Side-chain changes in a minibinder against a bacterial DNA polymerase beta domain protein region

The binder covers a surface built from beta strands and the loops and helices around them, where exposed hydrophobic side chains lie among acidic and basic ones. This surface belongs to the target, a bacterial DNA polymerase beta domain protein region. All structures and binding changes described here are computational predictions, not experimental observations.

Target sequence: MSIEEILKEVLEKLERNNIEYMITGSLASNIHGVPRTTFDADIVISANFENLKKFIDEIKNSFYVDLDMVRDAFERKSIFNLIHYETGFKIDFIVKKQGAHFDMEFERRRAYTFAGRKCFFASPEDTILSKLLWAKIGESEKQFRDALGVAKIQAENLDFEYLQKSAENLGIKDMLEKLIEQLRRANLG

Starting binder sequence: MSEAERMAKRAKKLFREYYRLYRAYYDDPGNPELRREADRAFTVFARALIAYLRVVKAEEERRRRRR

Folding the sequences together gives this model.
Amino acid sequence: MSIEEILKEVLEKLERNNIEYMITGSLASNIHGVPRTTFDADIVISANFENLKKFIDEIKNSFYVDLDMVRDAFERKSIFNLIHYETGFKIDFIVKKQGAHFDMEFERRRAYTFAGRKCFFASPEDTILSKLLWAKIGESEKQFRDALGVAKIQAENLDFEYLQKSAENLGIKDMLEKLIEQLRRANLG
Amino acid sequence: MSEAERMAKRAKKLFREYYRLYRAYYDDPGNPELRREADRAFTVFARALIAYLRVVKAEEERRRRRR
């Protein structure tokens, strides 16, 4: 069973239970940038707890999940996991935080065909920003390369004004400047 | 308590240990050792889950052959 088949089931059941979502992380950088092998999926969700419980009830036969941990993540606006029984594939569900940045990111979601269906992904700009934030915090060359890959593929289609404003607000202006400089060097060669 | 039940309880305990570490990392991502600890705990959990599922599958196959 492929990652796409696993996610198709999950995304259909999210939608059936009126849970809005945004695919982020490595799957988002794969669809916008230079693909690489990924071992898990990251999905931001916006839901009330009643609908979340219904969703969990529908997937628990296919996925290992702990409802106490789901409740904890919902209350803290944090993270919980689903582990696909047959494959061990991990899906990280991130409960959307309140705030202008998180609301804007969610509003900017982009629709793409994935797994034979319309799915919602973080925008190319927000994918870059998230990758740069994680690269700075974790000192990760891999995360930075993912961001650079998105920037190279999307190129002039990126909203650089939005990127610069958002990077400043997130405290990652230095990371964005580093990325832009590497883009300039690549274009000069 | 059956072997399958013991294995399920062990997998659940290991998942909760992993989850505590992963949540700690998510809340404080500036400490990469927390991520490495969570990854190690996940590996131990995944082994336990796979072992449990193999036992459950074998019991189901034996039940089918007896009917």

The binder has 67 residues and meets the target mainly through two helices. The first lays Phe15, Tyr18, Tyr19, Tyr22 and Tyr26 across the surface, while its Arg16 and Arg23 pair with target aspartates. The second contributes Phe42, Phe45, Leu49 and Leu53. Every change is made in the binder, and each variant is built on and compared with the reference, the best design so far, which is initially the starting sequence.

1. Tyr19His + Phe42Trp alters both helices. Tyr19 rests on target Met69 and Phe80 and hydrogen-bonds to the backbone of Met69 and Ile79, while Phe42 lies against target Ile83 and Lys90. The variant is predicted to bind less tightly than the reference. No reliable arrangement of the complex emerges, but histidine may be too short to reach the backbone, or tryptophan too bulky for its site.

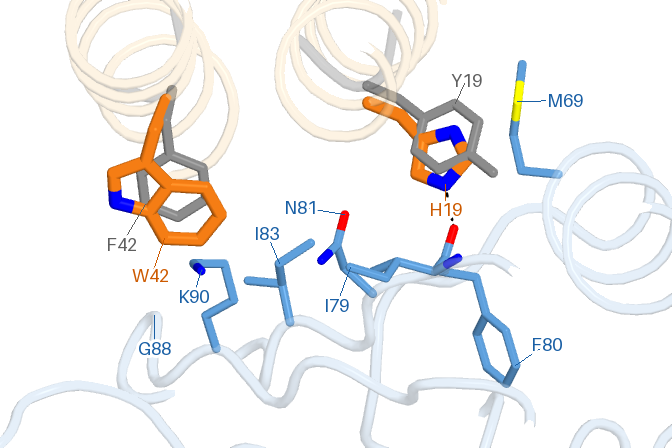
Tyr19His + Phe42Trp near target Met69, Ile79, Ile83 and Lys90, with old side chains gray, new ones orange and target residues blue. Here and below, any dashes link polar atoms that lie close in one sampled model; the text counts only contacts that most of the models share.

2. Tyr19Phe + Phe45Arg removes the hydroxyl from the tyrosine that bonds to the target backbone and replaces a ring touching target Tyr64 and Ile83. The variant is predicted to perform worse than the reference. Its placement is uncertain, and either the missing hydroxyl or a charge on a hydrophobic patch could be responsible.

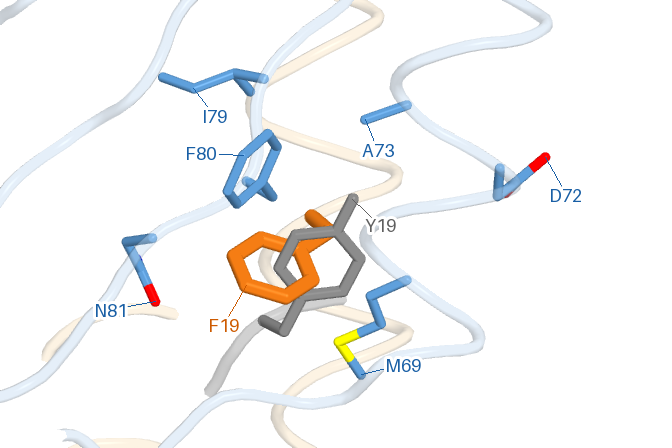
Tyr19Phe with target Met69, Ile79 and Phe80.

3. Phe15Arg + Phe42Trp replaces two rings that share target Ile83. Phe15 also touches target Tyr64, Asp66 and Asn81, and Phe42 touches Lys90. Benchmarked against the reference, the variant ranks lower for predicted binding. The model cannot place it with confidence. Arginine might in principle pair with Asp66, but it is probably a poor substitute for a ring against Tyr64 and Ile83.

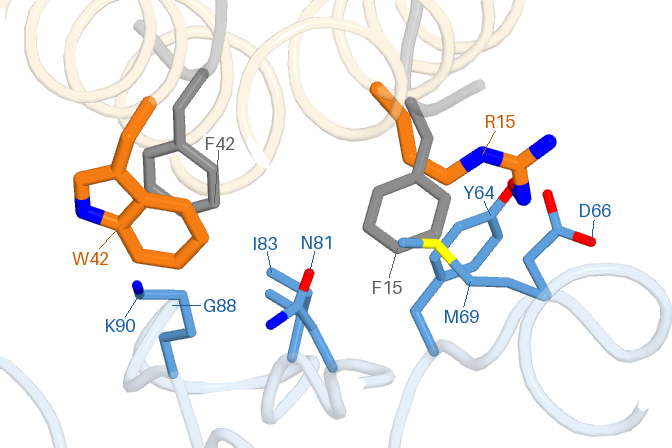
Phe15Arg + Phe42Trp among target Tyr64, Asp66, Ile83 and Lys90.

4. Phe15His + Phe42Trp changes the same two residues flanking target Ile83, now keeping a ring at position 15. The changes are expected to leave the binder less sticky toward the target. Again no dependable complex results. Histidine is smaller and more polar than phenylalanine, but since every variant with Trp42 ranks lower, the tryptophan could equally be the cause.

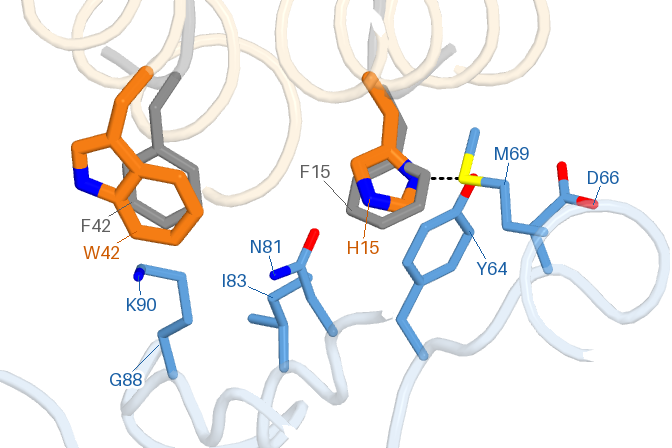
Phe15His + Phe42Trp beside target Tyr64, Asn81, Ile83 and Lys90.

5. Tyr19Arg + Tyr22Leu replaces the tyrosine on target Met69 and its neighbor one turn along, which touches target Ile79 and hydrogen-bonds to Asp92. The variant is expected to bind about as tightly as the reference, which stays in place. Arg19 keeps contact with Met69 and forms a salt bridge with Asp66, and Leu22 still covers Ile79. However, the tyrosine hydrogen bonds disappear, binder Arg16 loses its bridges to target Asp66 and Asp68, and binder Tyr18 no longer rests against Asn81. Gains and losses appear to cancel.

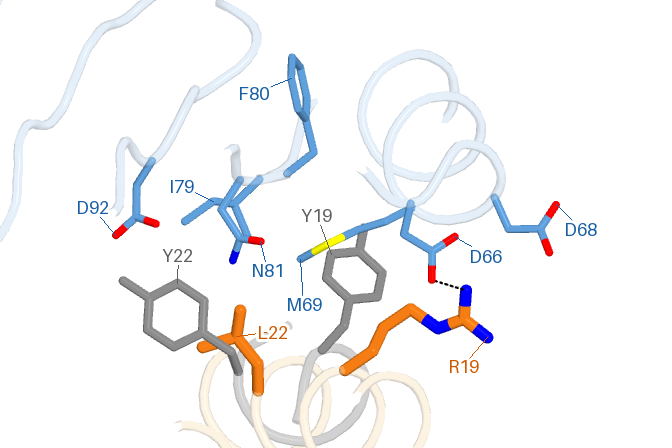
Tyr19Arg + Tyr22Leu with target Asp66, Met69, Ile79 and Asp92.

6. Tyr26His + Phe42His substitutes for a ring spanning target Ser78, Ile79 and Trp134 and for the one on target Ile83 and Lys90. Against the target, the variant is predicted to fare worse than the reference. Its contacts cannot be assigned reliably, though smaller, more polar rings plausibly cover these hydrophobic residues less well.

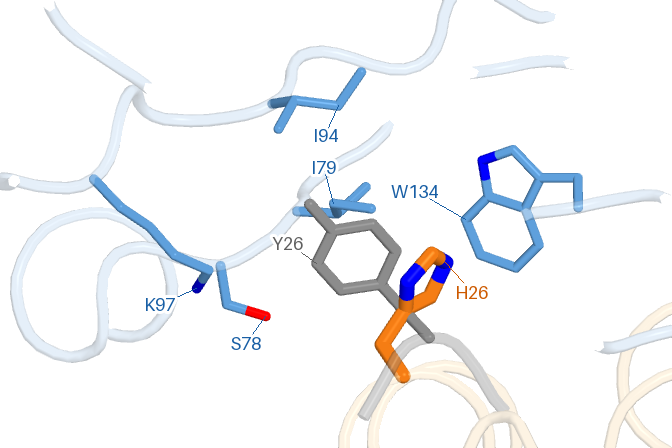
Tyr26His next to target Ser78, Ile79 and Trp134.

7. Phe15Ala + Tyr19Trp trims the residue on target Tyr64 and Ile83 to a methyl group and enlarges the one on target Met69. In predicted binding, the variant ranks below the reference. With no trustworthy structure, the cause is open: alanine may leave a gap, and tryptophan cannot reproduce the geometry of the tyrosine hydroxyl.

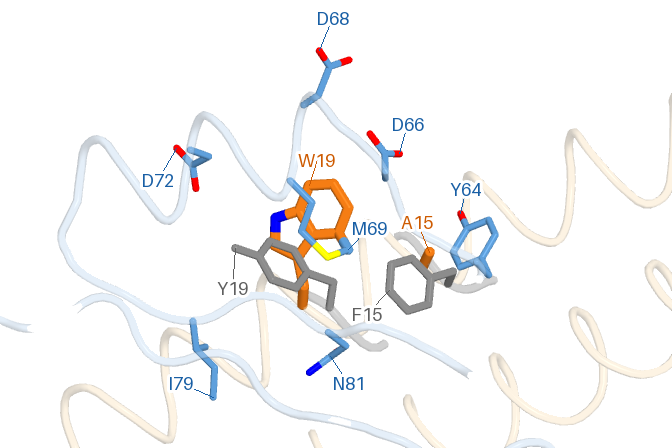
Phe15Ala + Tyr19Trp near target Tyr64, Asp66, Met69 and Ile79.

8. Phe15Leu + Tyr18Asn removes two rings that meet target Asn81, to which Tyr18 also makes a hydrogen bond. The pair is computed to make the binder less sticky. The binding arrangement is unresolved, but the shorter side chains may cover too little of the target's strand surface.

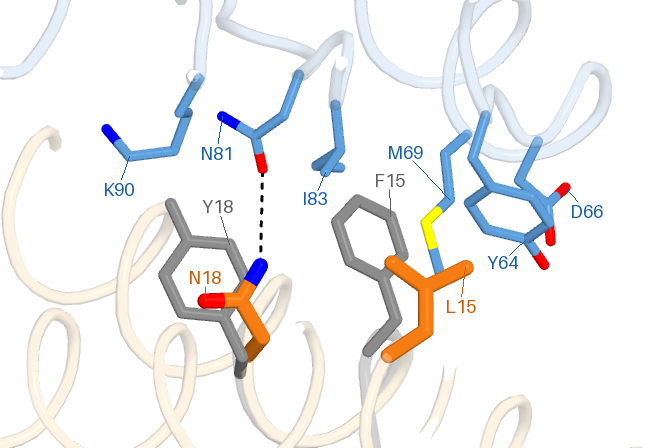
Phe15Leu + Tyr18Asn around target Asn81, with Tyr64 and Ile83.

9. Ala11Phe + Phe42Glu enlarges a residue that only grazes target Tyr64 and puts an acid in place of the ring on target Ile83 and Lys90. The variant is predicted to bind about as tightly as the reference, which is retained. The tie is doubtful, because the model finds no convincing placement. Glutamate could pair with Lys90 and the new ring could reach Tyr64, but no contacts are available to explain the result.

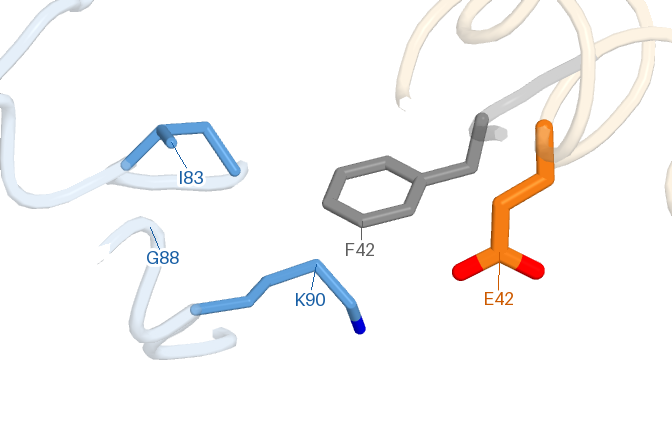
Phe42Glu with target Ile83, Gly88 and Lys90.

10. Tyr22Arg + Tyr26Ala replaces two tyrosines on target Ile79, the first also bonded to Asp92 and the second touching Ser78 and Trp134. The variant is predicted to perform worse than the reference. Its position on the target is unclear. Alanine probably uncovers hydrophobic surface, and arginine, though complementary to Asp92, would lie near target Lys90.

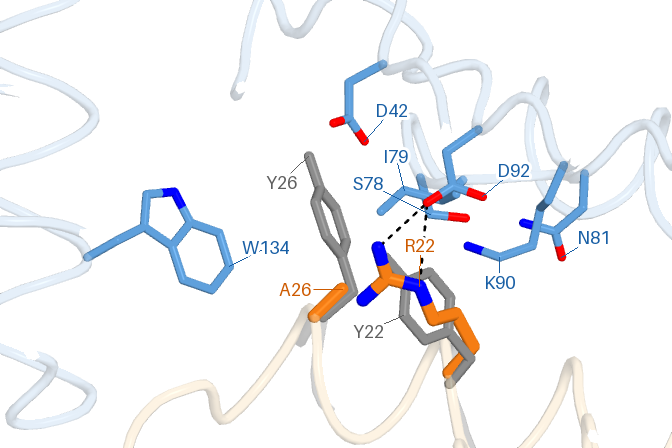
Tyr22Arg + Tyr26Ala among target Ile79, Lys90, Asp92 and Trp134.

11. Tyr18Phe removes only the hydroxyl from a residue that lies against target Asn81 and hydrogen-bonds to it. Benchmarked against the reference, the variant ranks higher for predicted binding, and it becomes the new reference. Phe18 keeps the Asn81 contact and also meets target Lys90. Binder Tyr22 gains a hydrogen bond to Lys90, and binder Tyr26 reaches target Ile94. The original bond is thus dispensable in the model, perhaps because it barely repays the cost of taking a hydroxyl out of water.

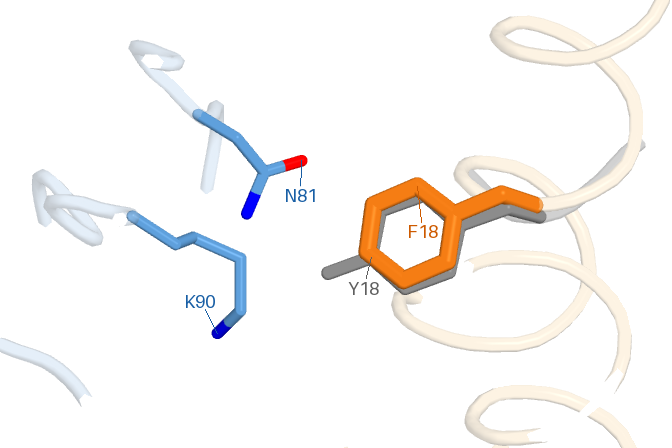
Tyr18Phe beside target Asn81 and Lys90.

12. Phe15Leu + Tyr22Glu replaces the ring on target Tyr64, Asp66 and Ile83, and the tyrosine that covers target Ile79 and now bonds to both Lys90 and Asp92. The changes are expected to render the binder far less sticky. No credible complex is obtained. Glutamate may be repelled by Asp92, and leucine may again fill position 15 poorly, but the two effects cannot be separated.

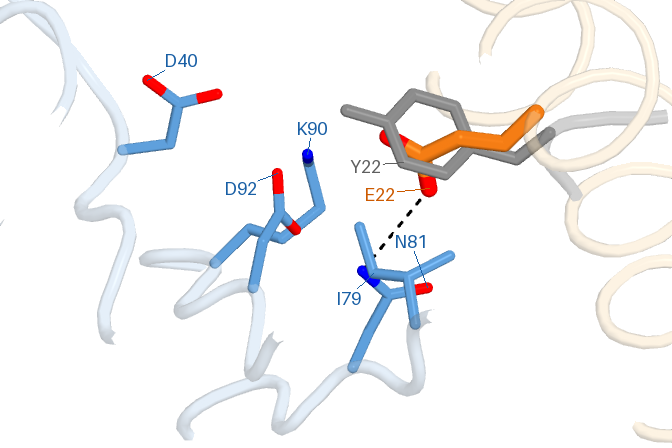
Tyr22Glu near target Ile79, Lys90 and Asp92.

13. Tyr19Trp enlarges a residue that, in the current reference, touches target Met69 and Phe80 and hydrogen-bonds to Asp72 and the backbone of Ile79. Taken alone, this change is predicted to loosen binding. The structure is too uncertain to read, but the larger ring gives up the hydroxyl and may not fit with its neighbors as they stand.

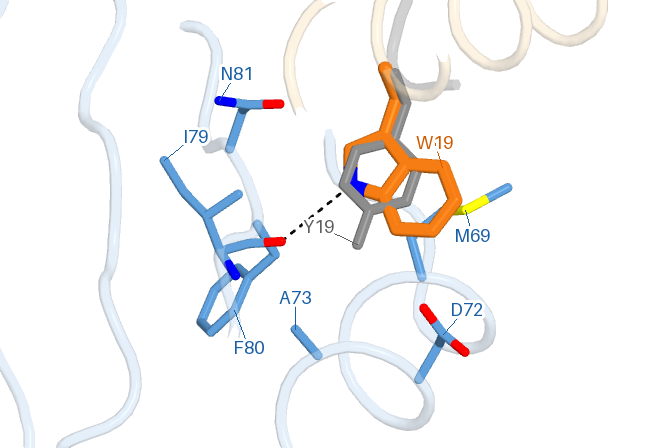
Tyr19Trp with target Met69, Asp72, Ile79 and Phe80.

14. Tyr19Trp + Tyr22Gln combines that substitution over target Met69 with a flexible amide in place of the tyrosine on target Ile79, Lys90 and Asp92. The variant is predicted to perform far better than the reference and replaces it, carrying both changes forward with Phe18. Trp19 lies along target Asp68, Met69 and Asp72, while Gln22 keeps the Ile79 contact and hydrogen-bonds to Asn81. Binder Arg23 and Asp27 engage target Arg76, the latter through a salt bridge. Binder Phe42 touches Lys90 in place of Phe18, and Tyr26 leaves Ile94. Since Trp19 alone ranks lower, its effect depends on position 22, where the slimmer glutamine may let the helix settle differently. Gln22 is never tested alone.

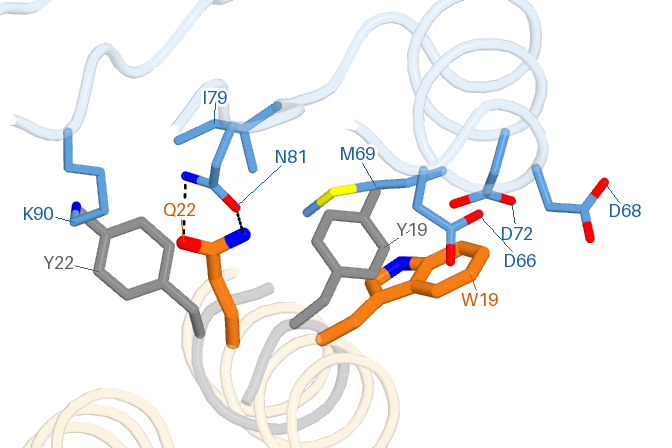
Tyr19Trp + Tyr22Gln among target Asp68, Met69, Asp72, Ile79 and Asn81.

15. Phe45Tyr + Leu49Phe enlarges two residues of the second helix. Both touch target Tyr64, with Phe45 also on Ile83 and Leu49 on Tyr85. The variant ranks far below the reference for predicted binding. The model offers no firm placement. This patch may already be closely filled, leaving little room for an added hydroxyl or ring.

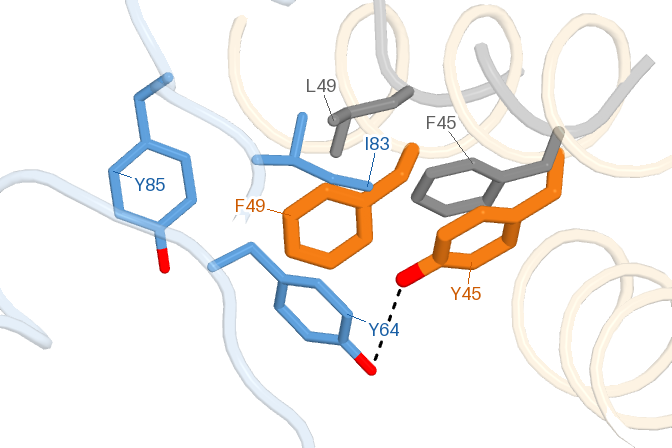
Phe45Tyr + Leu49Phe against target Tyr64, Ile83 and Tyr85.

16. Pro32Met + Tyr52Trp changes two residues of the second helix, neither in consistent contact with the target. Together they are computed to make the binder stickier, and the variant becomes the reference. Trp52 rests against target Tyr85, whereas Met32 only brushes Gly138. The larger ring plausibly extends the hydrophobic interface, although replacing proline could also affect the helix, and neither change is tested separately.

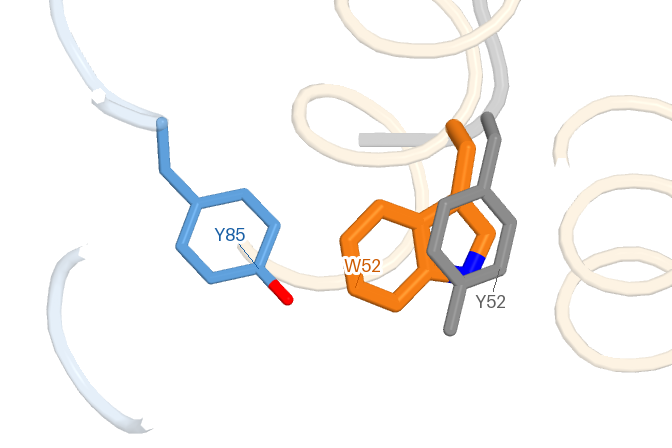
Tyr52Trp next to target Tyr85.

17. Phe15Asp puts a short acid in place of the ring that now touches target Tyr64, Asp66, Met69 and Ile83. Taken alone, this change is expected to make binding far weaker. Asp15 touches and hydrogen-bonds to Tyr64, but it loses Met69 and Ile83 and sits close to the like charge of Asp66. Binder Tyr26 gains target Ser78 but leaves Trp134, Pro29 leaves Ile137, and Trp52 leaves Tyr85. Lost hydrophobic contact and repulsion probably unsettle the interface at both ends.

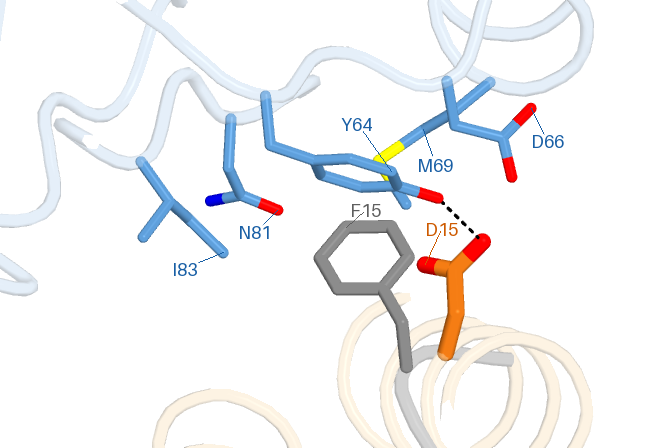
Phe15Asp among target Tyr64, Asp66, Met69 and Ile83.

The best design overall is variant 16, which carries Tyr18Phe + Tyr19Trp + Tyr22Gln + Pro32Met + Tyr52Trp. It is predicted to bind far better than the starting design, and its interface is modelled with confidence.

Final binder sequence: MSEAERMAKRAKKLFREFWRLQRAYYDDPGNMELRREADRAFTVFARALIAWLRVVKAEEERRRRRR

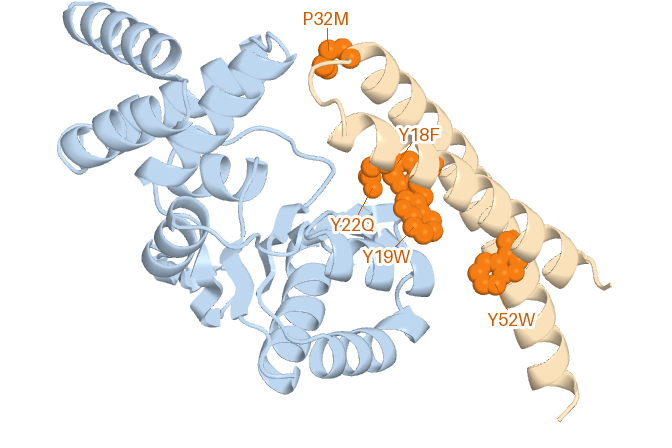
The whole final complex, with the target pale blue, the binder pale orange and side chains that differ from the start as orange spheres.

The predictions favor a binder that covers target Tyr64, Ile83 and Tyr85 with hydrophobic side chains. Phenylalanine at position 15 has the clearest support, as every variant replacing it ranks lower, although only aspartate is tested alone. Phe42, Phe45, Leu49, Leu53 and the added Trp52 complete this cover. Along the first helix, the model prefers phenylalanine at 18 over target Asn81, and tryptophan at 19 over Met69 when accompanied by glutamine at 22, which touches Ile79 and bonds to Asn81. Binder Tyr26 and Pro29 extend the interface to target Trp134 and Ile137. Around these contacts lie complementary charges, with binder Arg16 facing Asp66 and Asp68, Arg23 facing Asp72, and Asp27 facing Arg76, though none of these binder residues is varied.

The predictions argue against an acid at 15 beside target Asp66, and against Trp19 while Tyr22 remains. More tentatively, since the evidence comes from paired changes with uncertain structures, they disfavor an acid at 22 near target Asp92, a smaller residue at 26, and extra bulk at 42, 45 and 49.